Scientist: The target is a TfoX N-terminal domain-containing protein from Alphaproteobacteria: MSHDTPPNAVSAKTNPVQLFLQNVFVSDPRVTTPAYRSARFGSNGFKIGGKVFAMEWQGALAVKLPAQRVCDLAVKGTGTPLQMGNRRMKEWLVTEDQATWPALAMEARDHMILLHGSC

The starting minibinder is: QESIFEEAVRFFRRASKRKDAGFKELAERFMQIMKTAFEAMMDDPELSPKERERAAKSFRAFLRFIEEELEELAQQ

Computed backbone of the complex, before any changes:
Amino acid sequence: MSHDTPPNAVSAKTNPVQLFLQNVFVSDPRVTTPAYRSARFGSNGFKIGGKVFAMEWQGALAVKLPAQRVCDLAVKGTGTPLQMGNRRMKEWLVTEDQATWPALAMEARDHMILLHGSC
Amino acid sequence: QESIFEEAVRFFRRASKRKDAGFKELAERFMQIMKTAFEAMMDDPELSPKERERAAKSFRAFLRFIEEELEELAQQ
């Protein structure tokens, strides 16, 4: 990897992705947002039914989508599949393109609702 | 094959020589991110039982490492 800086090179308190996600989902009762009071031992992921579907990843937005959708978006150049060390997470798209964040975050939420809300 | 949690320990070990208020916030942020990564990994249907066990072991080692670093900082 060509980056020398820590994953969050801006102040740890300044996180545009986390602020974006908090603002988008603050009023959606289906979404469990991270608990800031227990942040030391909690996670920073946004969840539906206990399953994480959106999170900040190294300053970019990461969202959970069907594997084919992630592939299609990657071909179009919208983002790349999430790489966790040697493991490629085929159902996670990472994107730095802030213009796409609202649509992708809502798509990911709707995807998770369909997985848990439909028969 | 090194897990992301082992990479995080190695990265943090190099960075830990500077132990100030900024380091504490960075360490807590890393812990939150790594816990979310672990949760995402545990939900992956392609994760074999062996991979699951190894990820859990390395994640616990990461958590122990960070907790020790934060305790050392609190004693300074």

Colleague: All structures and binding effects here come from prediction, not measurement.

Scientist: The first variant changes the binder's second helix with Q32A and I33S. Gln32 hydrogen-bonds to the backbone of target Ala39, and Ile33 rests against target Trp57. What happens?

Colleague: Predicted binding is improved, so this becomes the parent for further mutations. Ala32 lies against target Ser43 and Asn44, forming a backbone-to-backbone hydrogen bond with the latter, while Ser33 only grazes the target. Smaller side chains may let the helix settle closer to this loop, though neither mutation can be credited alone.

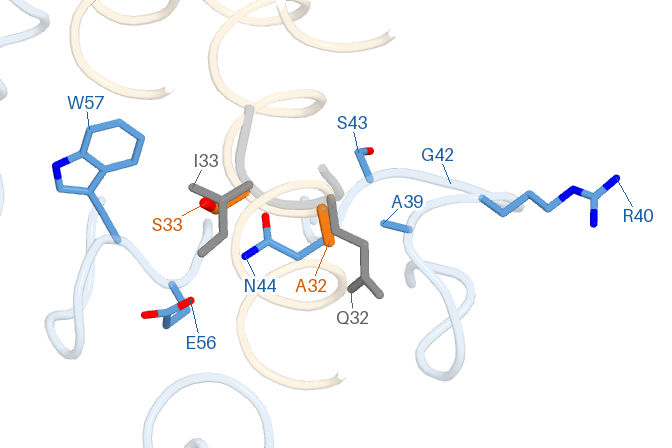
Q32A and I33S, with old side chains gray, new ones orange, and target residues including Ala39, Asn44 and Trp57 blue. Throughout, dashed lines are the polar contacts of just the one model drawn; the text follows the consensus of the predictions, so the two can differ.

Scientist: What about E25K with R29L? Binder Glu25 has no stable partner, while Arg29 touches target Asn15 and forms a salt bridge with target Glu56.

Colleague: Predicted binding is essentially unchanged, and the parent stays. Both new residues just brush target Ala12. The lost salt bridge may be dispensable, or offset by gains such as one between binder Glu46 and target Lys90.

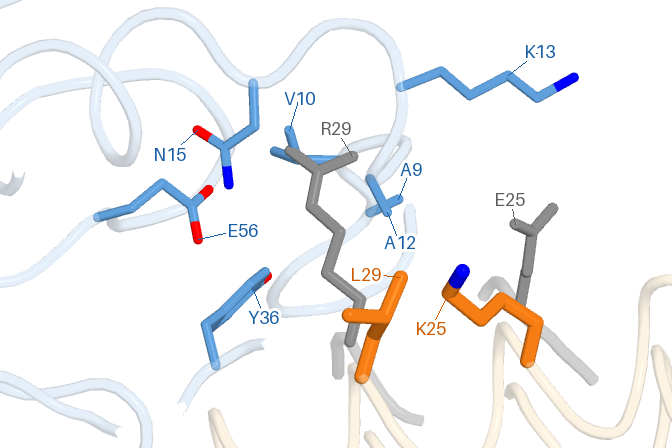
E25K and R29L beside target Ala12, Asn15 and Glu56.

Scientist: And E39L with D44L? Binder Glu39 hydrogen-bonds to target Ser43 and pairs with target Lys47, and binder Asp44 pairs with target Arg87.

Colleague: Predicted binding is greatly reduced, and the binder has no reliable placement. Leucine can form neither salt bridge, so removing both acids probably leaves these basic target residues without suitable partners.

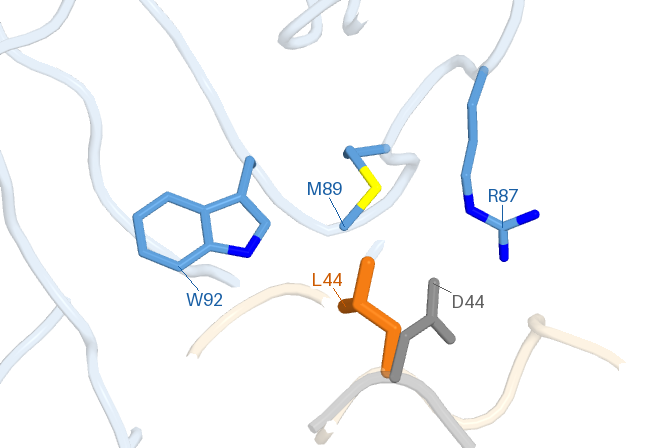
D44L overlaid on the parent's pose, near target Arg87, Met89 and Trp92.

Scientist: How does Q1H with R29K fare? Binder Gln1 lightly touches target Asn86, and Arg29 has its contacts with target Asn15 and Glu56.

Colleague: It sharply reduces predicted binding, leaving the docking uncertain. The contacts don't explain this, since lysine keeps the charge and the variant with leucine at 29 is tolerated.

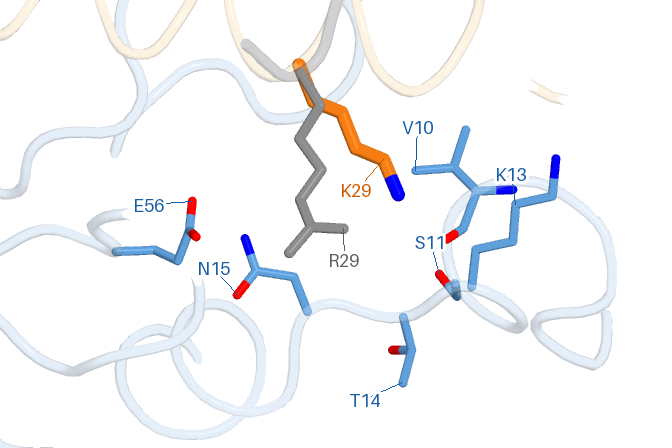
R29K superimposed on the parent's pose, with target Thr14, Asn15 and Glu56.

Scientist: Take E39K and D44Q, at the acids that pair with target Lys47 and Arg87.

Colleague: Predicted binding is strongly reduced, with no convincing complex. Lys39 would put a positive charge near target Lys47, and Gln44 cannot form a salt bridge. Lost charge complementarity is plausible, but the two effects can't be separated.

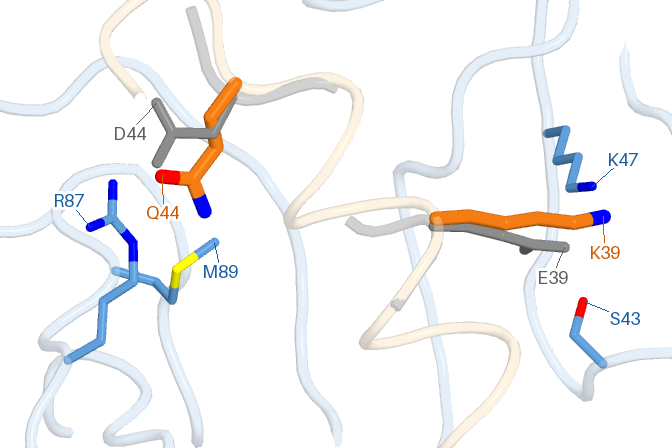
E39K and D44Q overlaid on the parent's pose, near target Ser43, Lys47 and Arg87.

Scientist: What of E28V and M41W? In the second helix, Glu28 makes no lasting contact and Met41 leans on target Met84.

Colleague: The pair greatly reduces predicted binding, and no dependable pose emerges. Tryptophan may be too bulky for that space, although valine, a poor helix former, could also contribute.

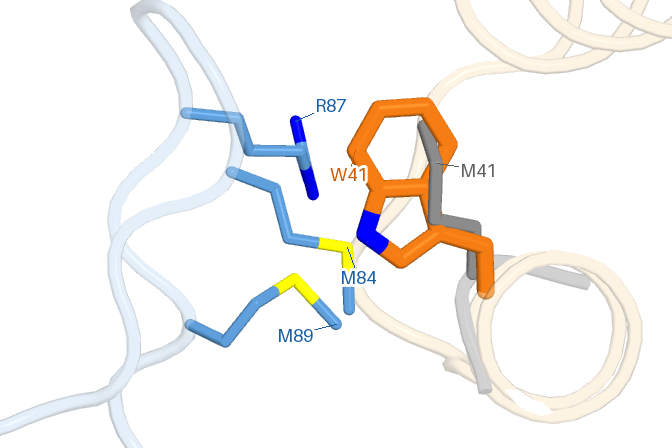
M41W placed on the parent's pose, among target Met84, Arg87 and Met89.

Scientist: And E2Y with D44Q? Binder Glu2 skims target Gly85 and Asn86, while Asp44 has its salt bridge to target Arg87.

Colleague: Predicted binding is again much reduced, with the binder's position unresolved. Every variant replacing Asp44 so far fares badly, which suggests its bridge matters in this parent, but each carries a second mutation.

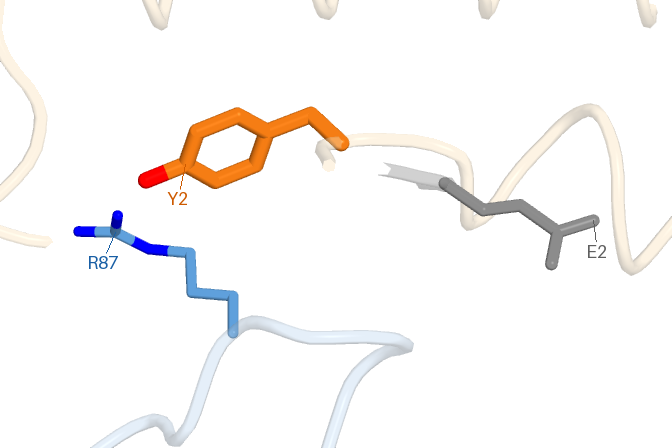
E2Y overlaid on the parent's pose, beside target Arg87.

Scientist: What does A37I do? Ala37, in the second helix, sits against target Trp57 and Met84.

Colleague: It improves predicted binding and is carried forward. Ile37 reaches target Met55 and Leu82, probably filling this hydrophobic patch better than a methyl group can. The binder shifts, bringing its Ile4 onto target Arg87 and Met89 and its Glu7 onto target Met84. Binder Asp44 loses its salt bridge, which this pose apparently doesn't need.

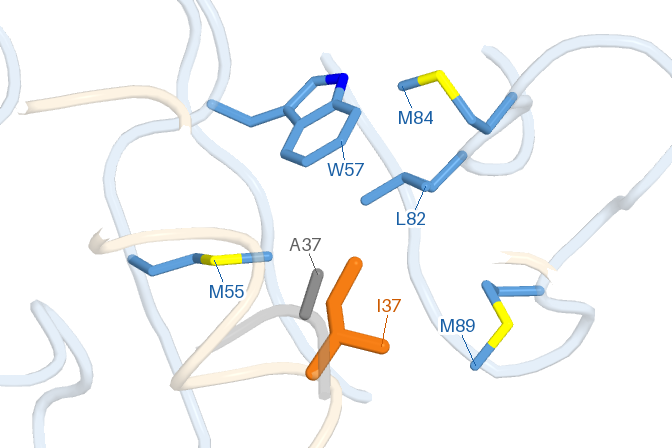
A37I among target Met55, Trp57, Leu82 and Met84.

Scientist: How about I4V with F30Q? Ile4, in the first helix, contacts target Met84, Arg87 and Met89. Phe30, in the second, also touches target Met84.

Colleague: Predicted binding is about the same, so neither is kept. Val4 makes only faint contact and Gln30 has no regular partner. The pose moves again, with binder Ile37 and Met41 meeting target Met84 and the Asp44 bridge returning, which may compensate.

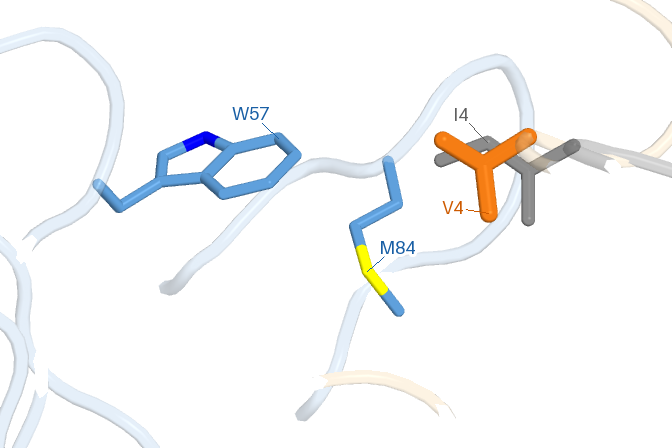
I4V near target Trp57 and Met84, with the parent overlaid on the new pose.

Scientist: Consider L26K and A32F. Binder Leu26 has no consistent target contact, and Ala32 lies against target Ser43 and Asn44, with that backbone hydrogen bond.

Colleague: Predicted binding is improved, making this the new parent. Phe32 lies against target Ala39 and Asn44, without the backbone bond, and Lys26 still has no stable partner. The ring covering more of the loop is the likelier cause, though an indirect contribution from Lys26 can't be excluded.

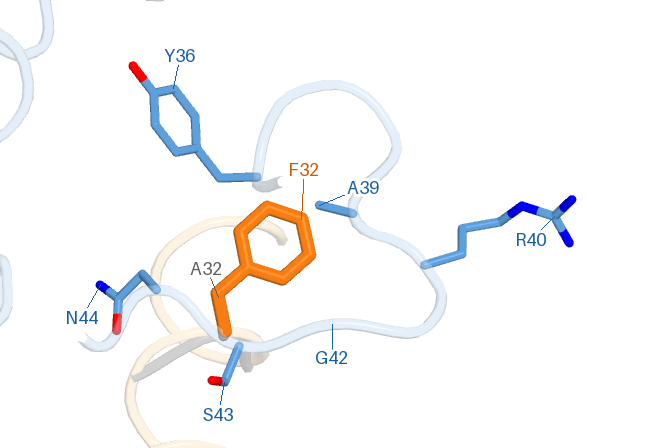
A32F beside target Tyr36, Ala39, Ser43 and Asn44.

Scientist: What about Q1R and A40G? Binder Gln1 now touches and hydrogen-bonds to target Arg87, and Ala40 just reaches target Val52, Lys64 and Trp92.

Colleague: They leave predicted binding roughly unchanged, and the parent stands. Arg1 puts a like charge near target Arg87, and Gly40 only grazes target Val52. New contacts, including a hydrogen bond from binder Ser33 to target Asn44, may balance the repulsion and losses elsewhere.

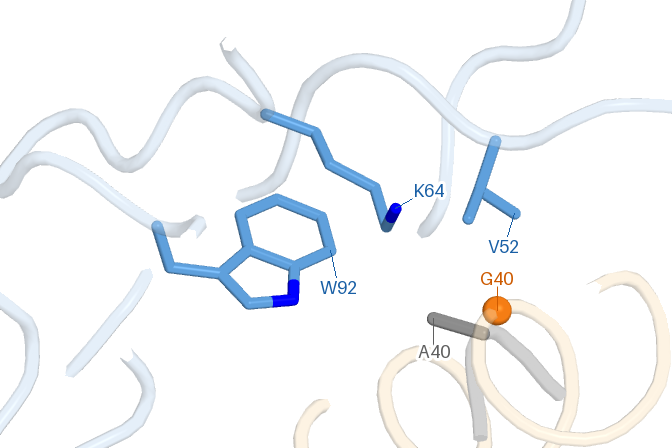
A40G facing target Val52, Lys64 and Trp92.

Scientist: And E25D? In this parent, binder Glu25 hydrogen-bonds to target Thr14.

Colleague: Predicted binding is effectively unchanged. The shorter aspartate hardly reaches that threonine, so the hydrogen bond probably adds little.

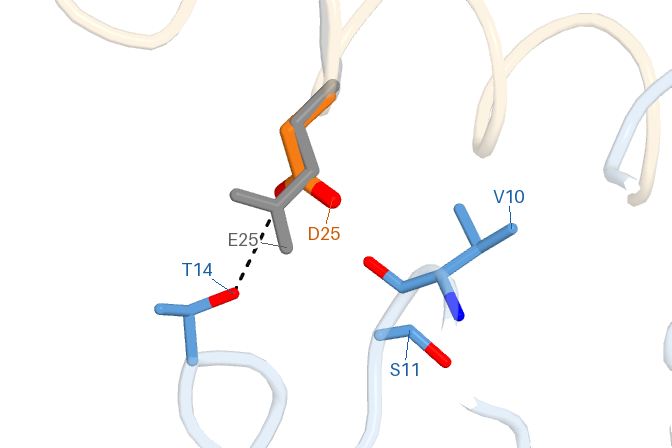
E25D near target Val10, Ser11 and Thr14.

Scientist: What happens with Q1E, at the glutamine that bonds to target Arg87?

Colleague: There is little change in predicted binding. Despite their opposite charges, Glu1 only brushes the arginine, while binder Phe32 picks up target Tyr36. A chain end may be too mobile to hold a salt bridge.

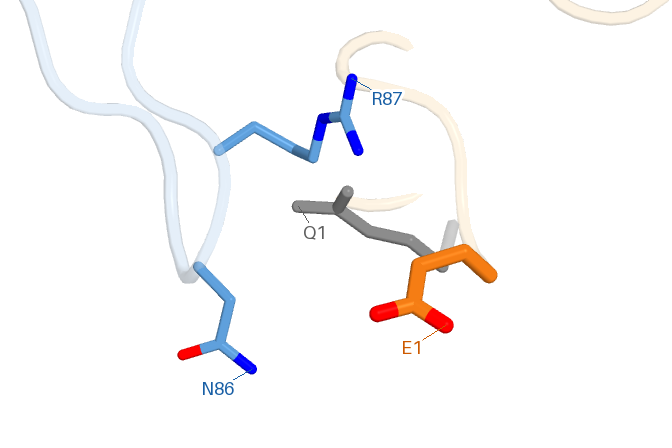
Q1E beside target Asn86 and Arg87.

Scientist: How does E7H do? Glu7, in the first helix, lies along target Met84 and Gly85 and hydrogen-bonds to the backbone of target Asn86.

Colleague: Predicted binding is reduced. His7 keeps both packing partners, but its hydrogen bond goes to the backbone of target Gly85 instead. That arrangement may suit the loop less well than a carboxylate accepting a backbone hydrogen bond.

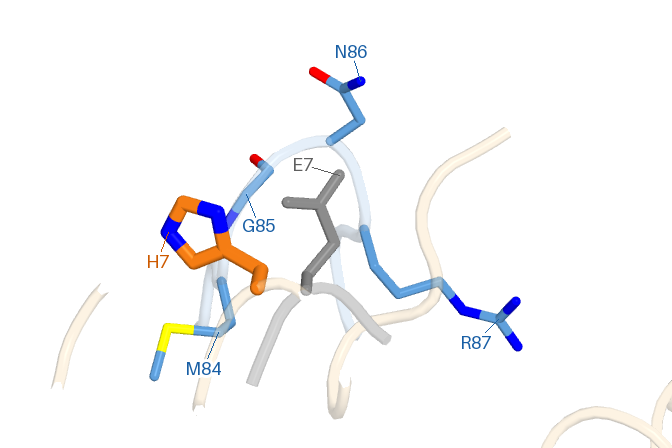
E7H against target Met84, Gly85 and Asn86.

Scientist: And E25D together with D43P? Binder Glu25 bonds to target Thr14, and Asp43, at the end of the second helix, forms a salt bridge with target Lys51.

Colleague: Predicted binding stays about level, and the parent is retained. Pro43 loses steady contact, while binder Asp25 and Glu28 both pair with target Arg37. Those bridges may replace the lost one, and proline probably disrupts less here than it would mid-helix.

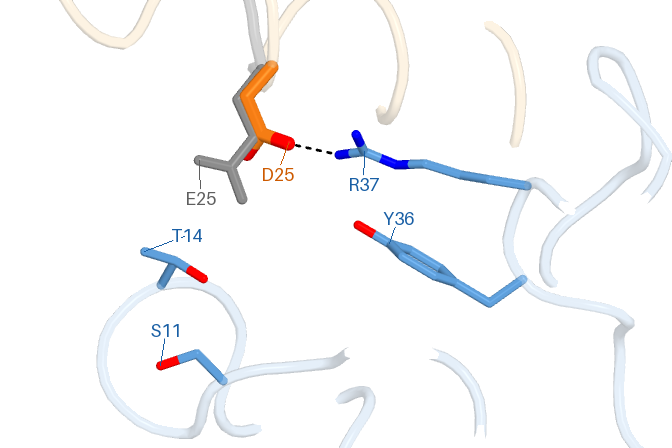
E25D with target Thr14, Tyr36 and Arg37.

Scientist: What does E7R do, replacing the glutamate on the target's Met84 to Asn86 stretch?

Colleague: It greatly reduces predicted binding. Arg7 merely skims target Gly85, and binder Ile4 and Phe11 lose contacts with that loop too. A positive charge near target Arg87 may push the first helix away.

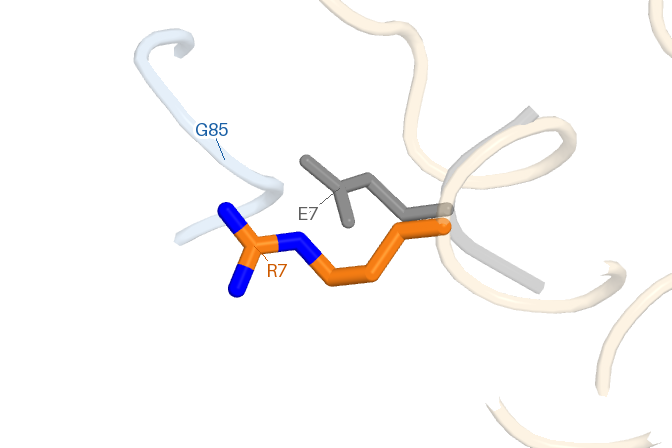
E7R near target Gly85, with the parent overlaid on the new pose.

Scientist: And E7W, replacing that same glutamate with its packing and backbone bond?

Colleague: Predicted binding is nearly unchanged, so Glu7 stays. Trp7 covers target Met84 and Gly85 and extends to target Trp57. Broader nonpolar contact plausibly makes up for the missing hydrogen bond, so a negative charge seems not to be essential.

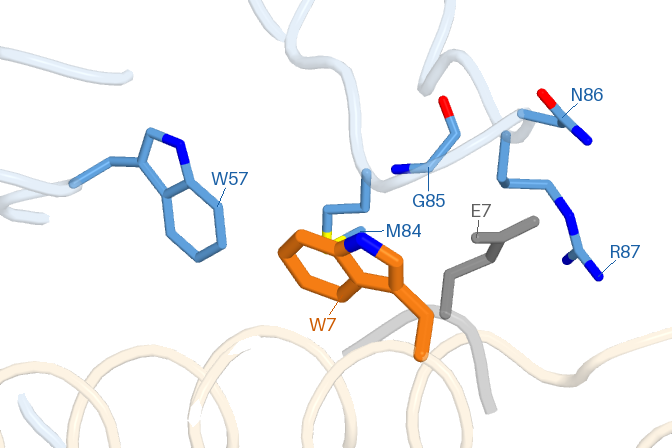
E7W among target Trp57, Met84 and Gly85.

Scientist: What about Q1S with F30A? Binder Gln1 bonds to target Arg87, and Phe30 rests on target Met84.

Colleague: Predicted binding is sharply reduced. Ser1 and Ala30 make only glancing contact, with target Asn86 and Asn8 respectively, and the first helix shifts toward the target's N-terminal segment. Losing the ring may loosen the packing around target Met84. However, the earlier variant with Gln30 is tolerated, and neither mutation is isolated here.

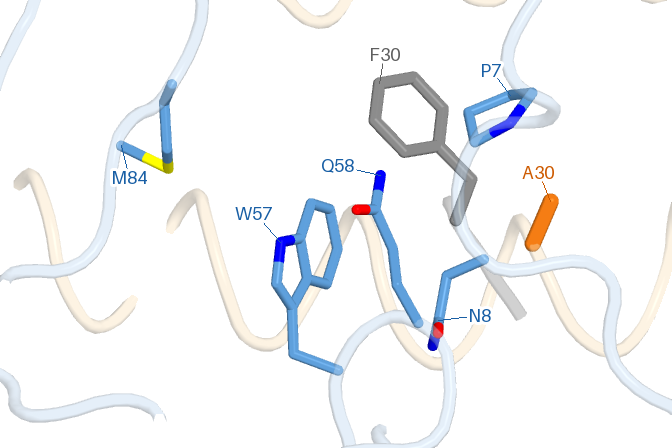
F30A with target Asn8, Trp57 and Met84.

Scientist: And E7L with A40V? Binder Glu7 holds the target's Met84 to Asn86 stretch, and Ala40 lightly touches target Val52, Lys64 and Trp92.

Colleague: This pair strongly reduces predicted binding. Val40 does fit against target Val52, Met55 and Trp92, but the pose shifts, Leu7 has no stable partner, and binder Ile4 and Phe11 lose loop contacts. The local gain seems outweighed by the first helix's losses, which either mutation could cause.

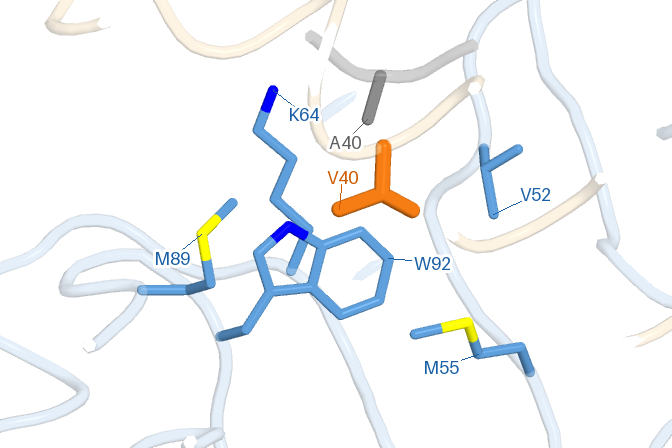
A40V among target Val52, Met55 and Trp92.

Scientist: Which design comes out best overall?

Colleague: The parent carrying L26K, Q32F, I33S and A37I relative to the start. Its predicted binding is greatly improved, and its interface is modelled with confidence. Its sequence is: QESIFEEAVRFFRRASKRKDAGFKEKAERFMFSMKTIFEAMMDDPELSPKERERAAKSFRAFLRFIEEELEELAQQ

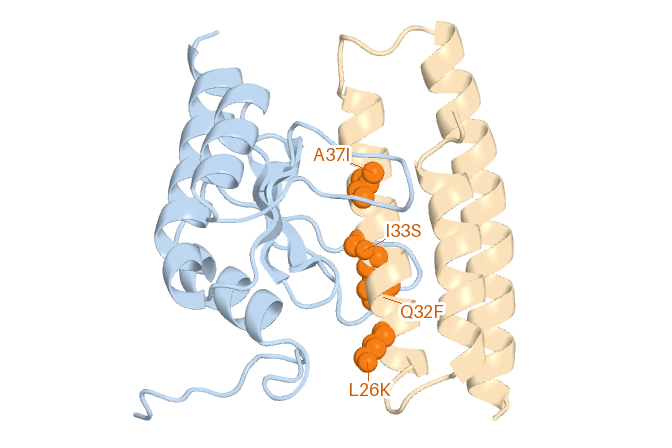
The final complex, with the target pale blue, the binder pale orange, and side chains that differ from the start as orange spheres.

Scientist: So what does this target want from a binder?

Colleague: The predictions favor a second helix that combines hydrophobic packing with polar anchors. Isoleucine at 37 fills the patch of target Met55, Trp57 and Leu82, and is the only improvement traced to a single mutation. Phenylalanine at 32 and a small serine at 33 appear to suit the neighboring surface, though each arrives with another change. Binder Thr36, never varied, hydrogen-bonds to the target's Ser43 to Gly45 loop, and an acid at 39 complements target Ser43 and Lys47.

They also favor a first helix seated on the target's Met84 loop. Binder Ile4, Ala8 and Phe11 surround that methionine, joined by Phe30 from the second helix. Position 7 does best with glutamate, which bonds to the loop's backbone, or tryptophan, which covers more surface. The polar contacts at binder positions 1, 25 and 43 look more replaceable.

The predictions argue against histidine and especially arginine at 7. With less certainty, because the mutations come in pairs, they also disfavor removing the acids at 39 and 44, tryptophan at 41, alanine at 30, and leucine at 7 combined with valine at 40. Extra packing at one spot is not expected to help if the first helix loses its hold on the loop.